Refining a minibinder against a TfoX C-terminal domain-containing protein

A tryptophan marks the binding site on this TfoX C-terminal domain-containing protein from Alphaproteobacteria, sharing the surface with a valine, methionines and basic side chains. All structures and binding changes described here are predicted by computation, not measured.

Target sequence: MKMTRKISQMRNLGPAMERMLAEIDIRNEDDLREKGAIDAWHQLRFVFGKRISLVALYAMHASLEDRLWQDVSKQEKARLKRAATESKTSRNNAKAAPATQHGQD

Starting binder, 68 residues: MSREKFERIKEKYKRQLRNKYRSLKKKGKSKDEIREALTEIYEFAWAQDGNERLKEELKEYAEELLNQ

Predicted starting complex, target first:
């Protein structure tokens, strides 16, 4: 079954996030999944500045896993925050860290 | 947004703020950790609706909880 949804139909994401993501050419779940939560967050920060908090990052991350953002563990939040904020000027290297997911076999 | 809908949504988030405050305080979290968690809630409310006045009123309520 296909899970292609509009941004505002995804968990944790509402009309405001949908409007902002459209500005960076992310219109649906497939677009967001292809970009990834960290890269999307960086682009939102670039376009909209300080209005975009880390909550948006956590919300998008959890949305792609079909989980409530409040269920994101403390460890995962810390990992996301570090990846997003430490790589602010070198934004590409954190996106390809597949080992940070539950990527142990 | 109507005044009634605004108040209903605000009460929903105020309950979330109170519950989070009490839960983290019971766990012995620092004031800074609690403030961060409460900030996440009203920032999430803004991300859902884009309503600046709602966010501002929720922020004021969160600070009241922290300063009690």
């Amino acid at each position: 079954m296909k899970m292609t949804r509009k941004i505002s139909q995804m968990r944790n994401l509402g009309p405001a996030m949908e409007r902002m993501l459209a500005e960076i050419d992310i219109r649906n779940e497939d677009d967001l999944r292809e970009k990834g939560a960290i890269d999307a967050w960086h682009q939102l920060r670039f376009v909209f500045g300080k209005r975009i908090s880390l909550v948006a990052l956590y919300a998008m991350h959890a949305s792609l896993e079909d989980r409530l953002w409040q269920d994101v563990s403390k460890q995962e939040k810390a990992r996301l925050k570090r990846a997003a904020t430490e790589s602010k000027t070198s934004r590409n290297n954190a996106k390809a860290a597949p080992a940070t997911q539950h990527g142990q076999d | 947004m109507s005044r009634e809908k605004f108040e209903r949504i605000k009460e929903k988030y105020k309950r979330q703020l109170r519950n989070k405050y009490r839960s983290l305080k019971k766990k012995g979290k620092s004031k800074d950790e609690i403030r961060e968690a409460l900030t996440e809630i009203y920032e999430f409310a803004w991300a859902q609706d884009g309503n600046e006045r709602l966010k501002e009123e929720l922020k004021e309520y969160a600070e009241e909880l922290l300063n009690q």

The binder presents its second helix to the site. Each trial alters the incumbent, the best design so far, and every change names a binder residue.

Trial 1. E43R, F44Y and Q48M in the binding helix are predicted to strongly disfavor binding. Originally, binder E43 rests on target V55, binder F44 on target N12, V55 and W69, and binder Q48 hydrogen-bonds to the target's G14 backbone. Methionine cannot donate that bond, a possible cost, but the variant has no reliable placement. The starting design stays.

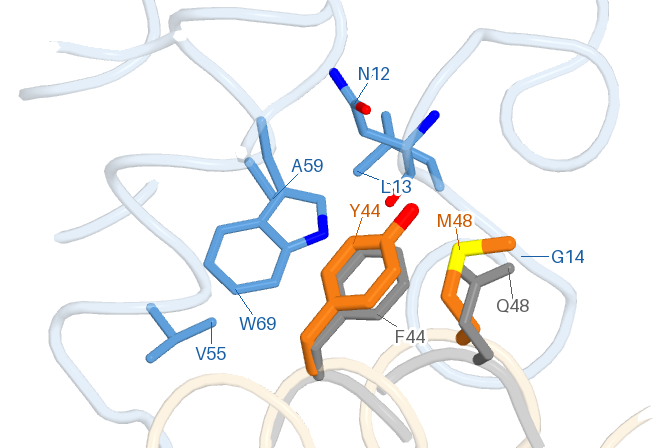
Q48M and F44Y near target N12, G14, V55 and W69, with old side chains gray, new ones orange and target residues blue. Only one of the repeated predictions is pictured each time, with dashes for its possible hydrogen bonds; the text counts only contacts that most of the models share.

Trial 2. With E43D, F44V and A47L, binding is expected to decrease relative to the incumbent. Leucine enlarges the alanine touching target M17, while the other changes shorten side chains lying on target V55. Lost reach may be responsible, though the new arrangement is uncertain. Nothing is kept.

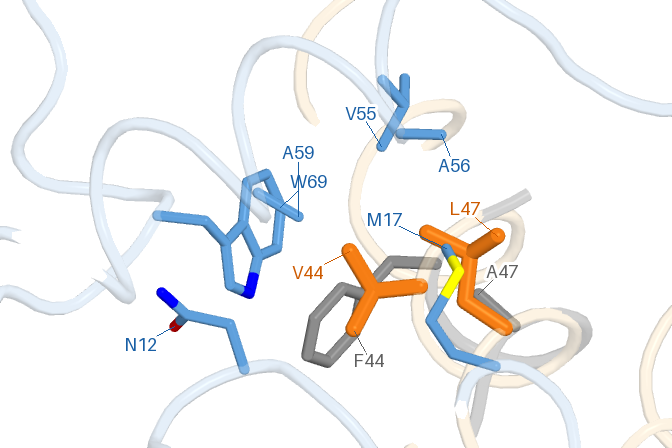
A47L and F44V near target M17, V55, A56 and W69.

Trial 3. The changes are F44I and A47L, and the predicted hold is neither tighter nor looser. Binder I44 retains target V55 and W69 but loses N12, which binder Q48 now packs against. Binder L47 reaches beyond target M17 to V55 and A56. Gains may offset losses, and the incumbent stands.

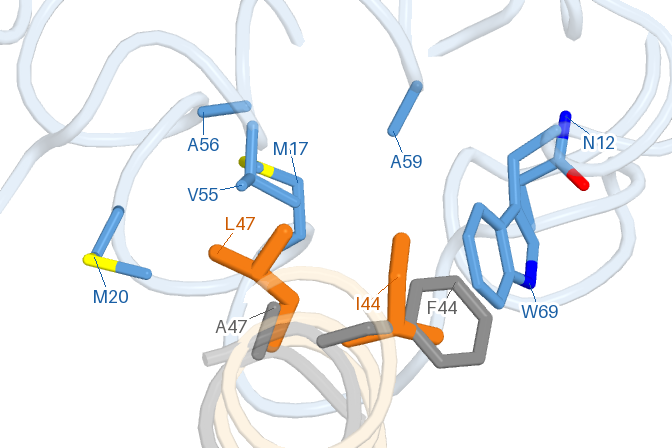
A47L and F44I near target N12, M17, V55, A56 and W69.

Trial 4. R8K, K29Y and F44A seem unfavorable to modelled binding. Binder R8 and K29 have no lasting target contact, so suspicion falls on removing the ring that covers target V55 and W69. No dependable pose confirms this, and the variant is dropped.

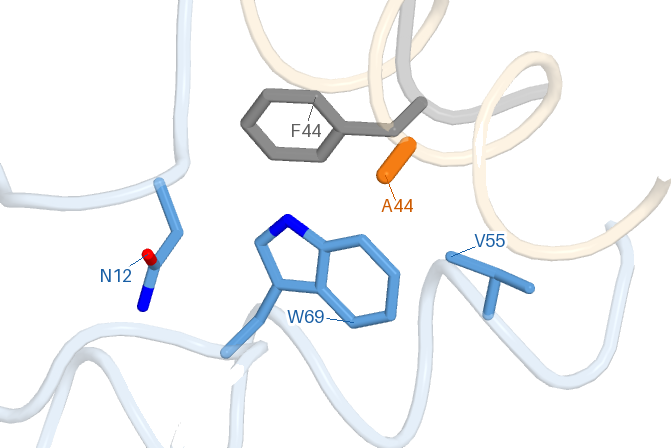
F44A near target N12, V55 and W69.

Trial 5. If E40L and E43L are introduced, the target is expected to find the binder a much looser partner. Both glutamates touch target V55, and binder E40 also meets target W69 and forms a salt bridge with target K77. Leucine cannot pair with lysine, which may matter, although the variant's placement is unresolved. Neither change is retained.

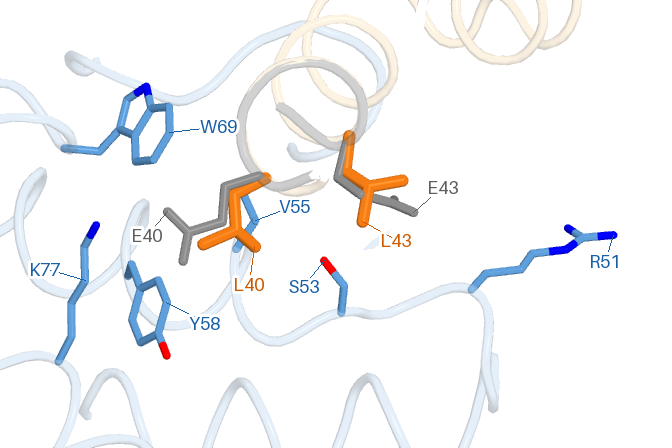
E40L and E43L laid onto the earlier design's pose, near target V55, W69 and K77.

Trial 6. E43H and E52D are predicted to favor binding. Histidine keeps the contact with target V55 and adds S53. Binder D52, in the third helix, forms a salt bridge with target R51 where glutamate had no steady partner, and binder Q48 gains a hydrogen bond to the target's N12 backbone. Either change could contribute, and both enter the new incumbent.

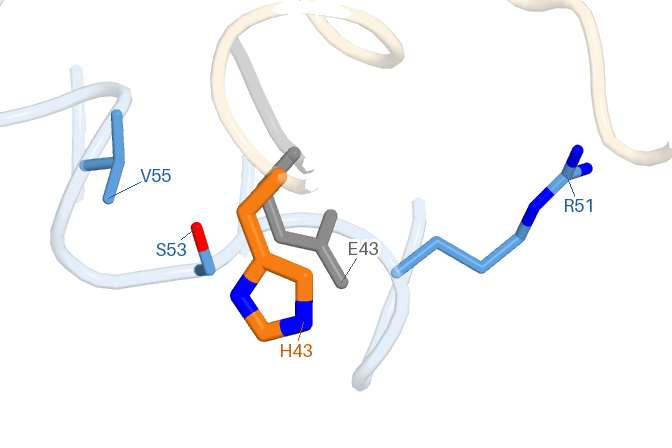
E43H near target R51, S53 and V55.

Trial 7. With F44L and Q48M, binding is expected to fall sharply. The binder gives up both its aromatic ring against target W69 and its amide bonded to the target's N12 and G14 backbone. Without a trustworthy pose, either loss remains a plausible cause. The incumbent holds.

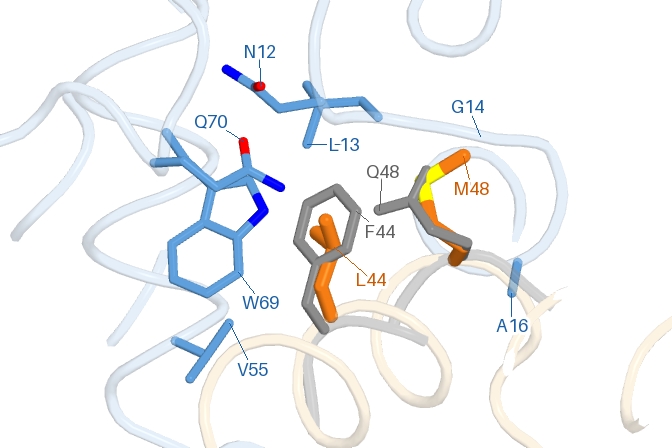
Q48M and F44L near target N12, G14, V55 and W69.

Trial 8. The changes are F44L, D52E and R53G, and the computed hold is far looser. Leucine replaces the ring on target W69, and glutamate displaces the aspartate paired with target R51. Binder R53 has no regular target partner, but glycine could destabilize its helix. The geometry is too uncertain to separate these possibilities, and all are discarded.

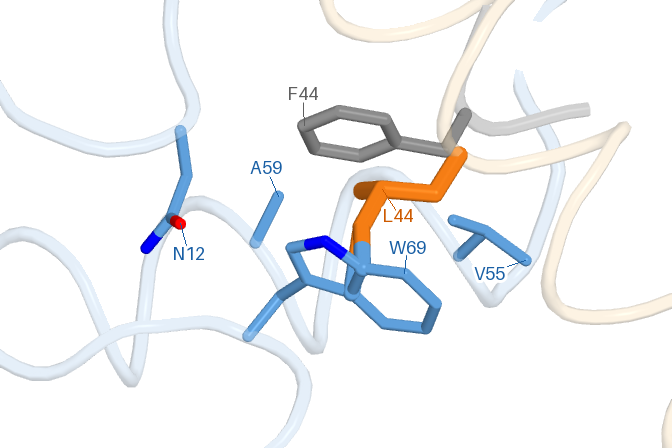
F44L near target N12, V55, A59 and W69.

Trial 9. E40L and I41W appear highly unfavorable to predicted binding. Leucine again removes the charge facing target K77, while tryptophan adds bulk where binder I41 only grazes target W69. Lost pairing or crowding could be responsible, but no clear pose emerges. Neither is adopted.

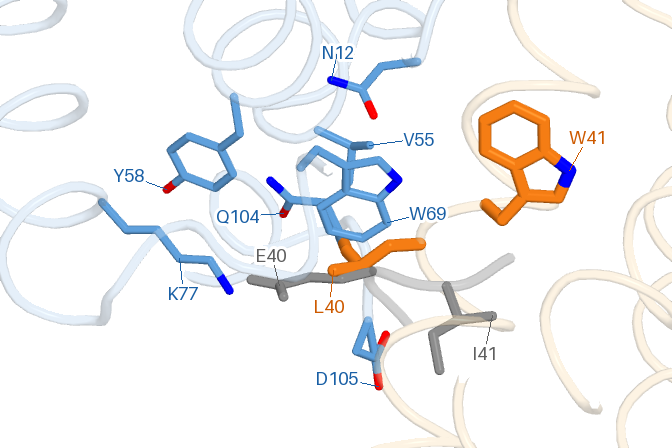
E40L and I41W near target V55, Y58, W69 and K77.

Trial 10. Building in Q16Y, F44M and D49I is expected to make a much weaker partner. Binder Q16 only brushes target Q70, as binder D49 does target A16 and R19. Exchanging the well-packed phenylalanine for flexible methionine is thus a likely cause, though the variant cannot be placed securely. It is set aside.

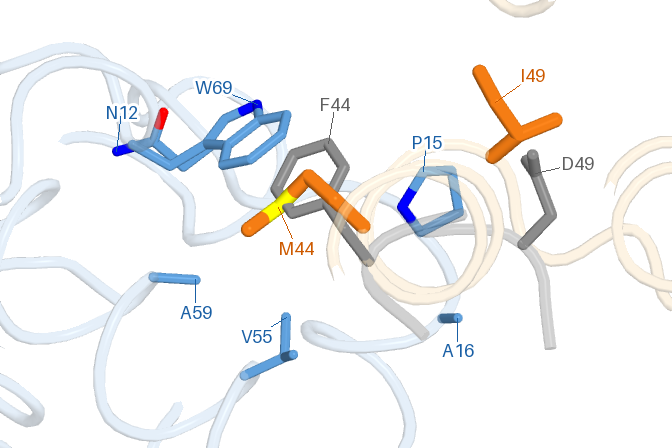
F44M and D49I near target N12, A16, V55 and W69.

Trial 11. W46I, A47F and Q48N in the binding helix strongly disfavor modelled binding. Isoleucine loses tryptophan's packing on target M20 and R51, and the shorter asparagine bonds only to the target's G14 backbone. Binder F47 spreads from target M17 to R51, I52, S53 and A56, yet binder H43 leaves target S53 and the salt bridge to target R51 breaks. The large ring may displace useful neighbors, and the incumbent remains.

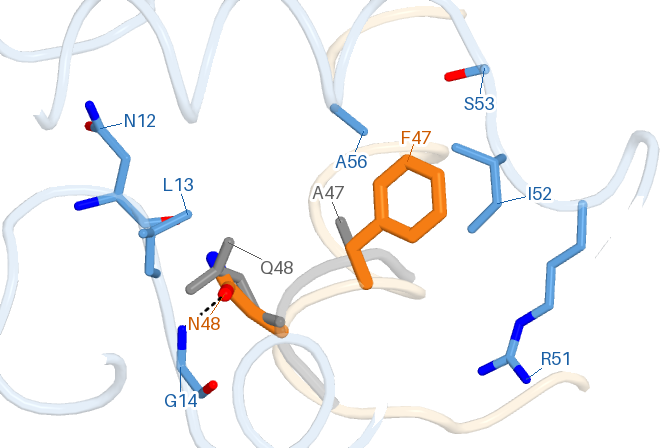
A47F and Q48N near target G14, R51, I52, S53 and A56.

Trial 12. With E40W and G50F, binding is expected to drop steeply. Tryptophan replaces the acid paired with target K77, and phenylalanine replaces a loop glycine that skims target A16. Lost charge or excess bulk might explain this, but the new contacts are unknown. Neither change carries forward.

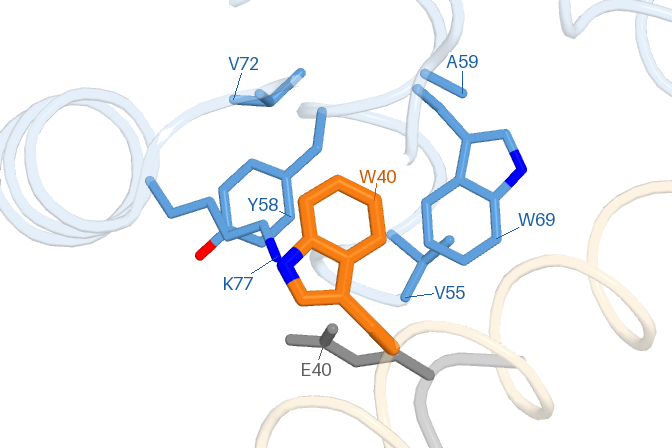
E40W near target V55, Y58, W69 and K77.

Trial 13. The changes are E40S, F44Y and D49Q, and the predicted grip is much weaker. Serine lacks glutamate's charge and reach toward target K77, tyrosine adds a hydroxyl to the ring on target W69, and glutamine neutralizes a peripheral acid near target R19. With no settled pose, the cause stays open. The incumbent is unchanged.

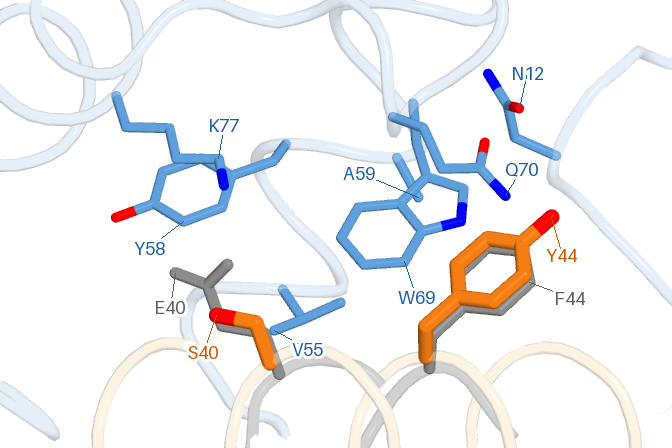
F44Y and E40S near target N12, V55, W69 and K77.

Trial 14. E33Y, F44R and W46D look very unfavorable to computed binding. Tyrosine removes the acid paired with target K74, while charges replace the rings lying on target V55, W69 and M20. Such nonpolar surfaces probably suit charges poorly, though the variant's position is doubtful. It goes no further.

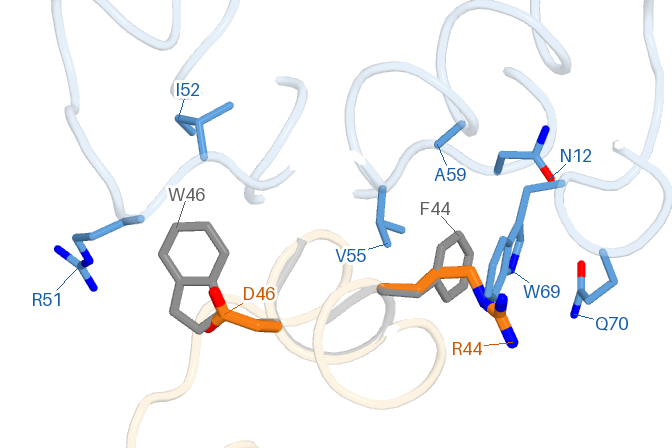
F44R and W46D laid onto the earlier design's pose, near target R51, I52, V55 and W69.

Trial 15. Given E40F and A47G, the binder is predicted to be a far looser partner. Phenylalanine cannot form the salt bridge with target K77, and glycine removes the methyl group on target M17 and may loosen the binder's helix. No firm pose tests these explanations. The incumbent continues.

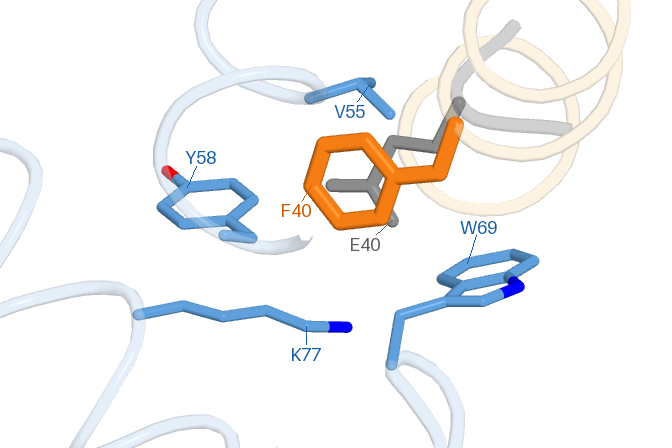
E40F near target V55, Y58, W69 and K77.

Trial 16. F44Q and Q48M are predicted to heavily disfavor binding. A polar amide replaces the ring on target V55 and W69, while a nonpolar chain replaces the amide bonded to the target's loop. Both seem chemically mismatched, although the resulting complex is ill-defined. Both are rejected.

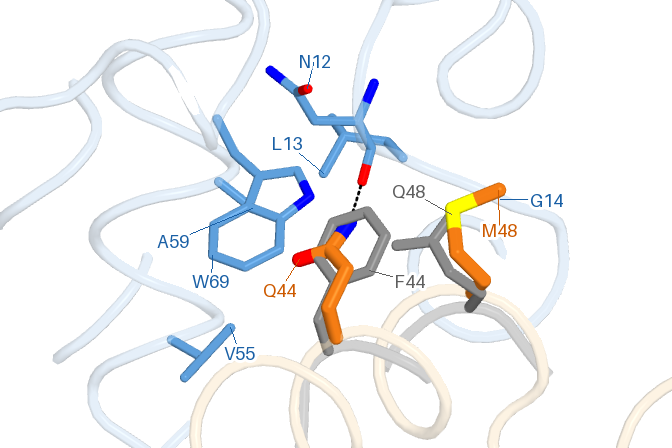
Q48M and F44Q near target N12, G14, V55 and W69.

Trial 17. With S23E, A47L and G50I, binding is expected to increase greatly. Binder L47 packs against target A56 as well as M17, and binder I50 covers target A16 and M20 where glycine hardly made contact. Binder H43 gains a hydrogen bond to target S53, while binder W46 releases target M20 and binder Q48 loses its backbone bond to target A16. Since binder E23 makes no persistent contact, fuller hydrophobic packing is the likeliest explanation. All three changes join the incumbent.

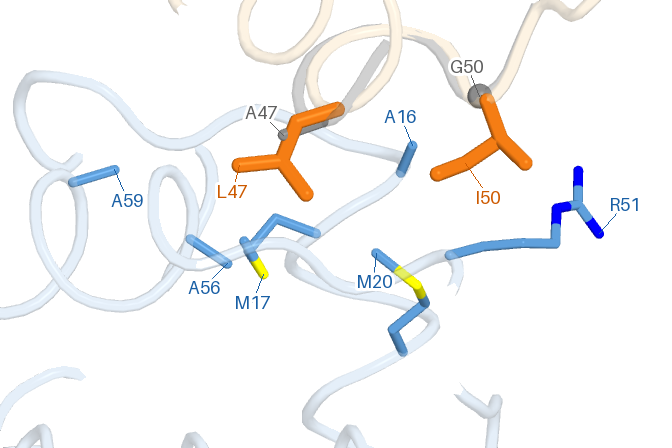
A47L and G50I near target A16, M17, M20 and A56.

Trial 18. The changes are F44I and I50G, and the modelled hold is far looser. Binder I44 loses target N12, and glycine gives up the packing on target A16 and M20, although binder W46 regains the latter. F44I was tolerated alongside A47L in trial 3, which points toward the loss of binder I50 without isolating it. The incumbent is retained.

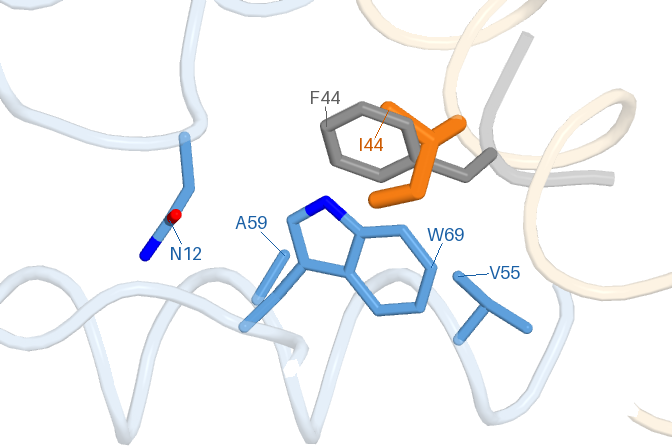
F44I near target N12, V55, A59 and W69.

Trial 19. I41W, F44Y and Q48L appear strongly unfavorable to predicted binding. Binder residue 41 shifts from target W69 to Q70. Leucine forfeits the hydrogen bond to the target's N12 backbone, while tyrosine makes its own and keeps the ring's packing. Binder W46 regains target M20, but binder H43 loses its bond to target S53. The gains apparently fail to cover the losses, and nothing is kept.

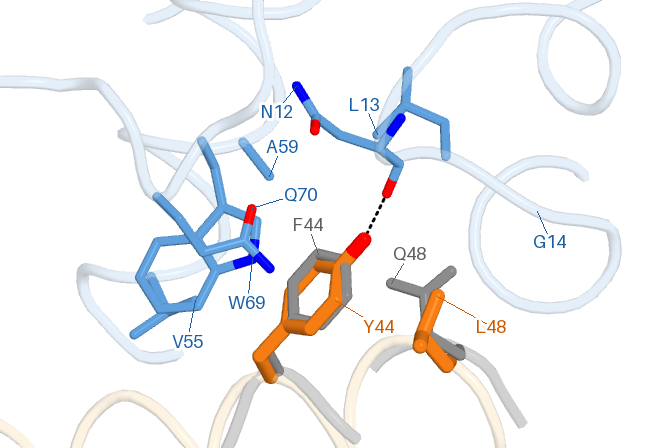
F44Y and Q48L near target N12, G14, V55, W69 and Q70.

The best design overall comes from trial 17 and carries S23E, E43H, A47L, G50I and E52D. Its interface is confidently modelled, and its predicted binding is far better than the starting design's.

Final sequence: MSREKFERIKEKYKRQLRNKYRELKKKGKSKDEIREALTEIYHFAWLQDINDRLKEELKEYAEELLNQ

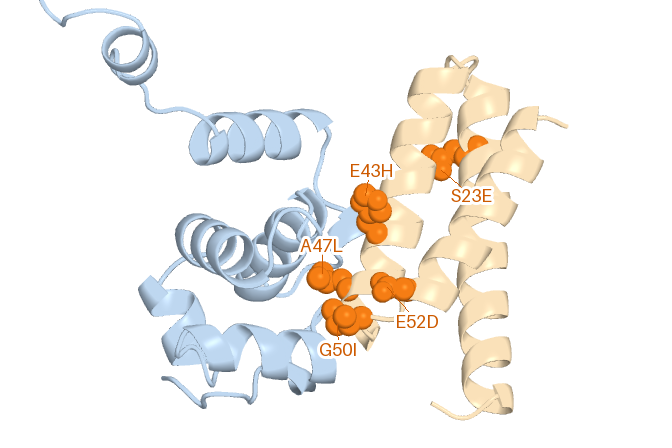
The whole final complex, with the target pale blue, the binder pale orange and side chains that differ from the start as orange spheres.

The predictions favor a binder with a hydrophobic center: phenylalanine at 44 against target N12, V55 and W69, leucine at 47 against target M17 and A56, and isoleucine at 50 against target A16 and M20. Binder I41 adds packing on target W69, and binder W46 on target R51 and I52.

Around that center, they favor acids facing the target's bases, with binder E40 paired to target K77 and binder D52 to target R51. Hydrogen bonds run from binder H43 to target S53, from binder Q48 to the target's N12 backbone, and from binder Q16 to target Q70.

Because changes always came in groups, advice on single positions is inferred. Every variant replacing binder E40, W46 or Q48 fares much worse, and replacing binder F44 at best breaks even. The predictions therefore argue against trading the polar anchors at 40 and 48 for nonpolar bulk, putting small or polar side chains at 44, or using glycine or phenylalanine at 47 and 50, where branched aliphatic side chains appear to fit best.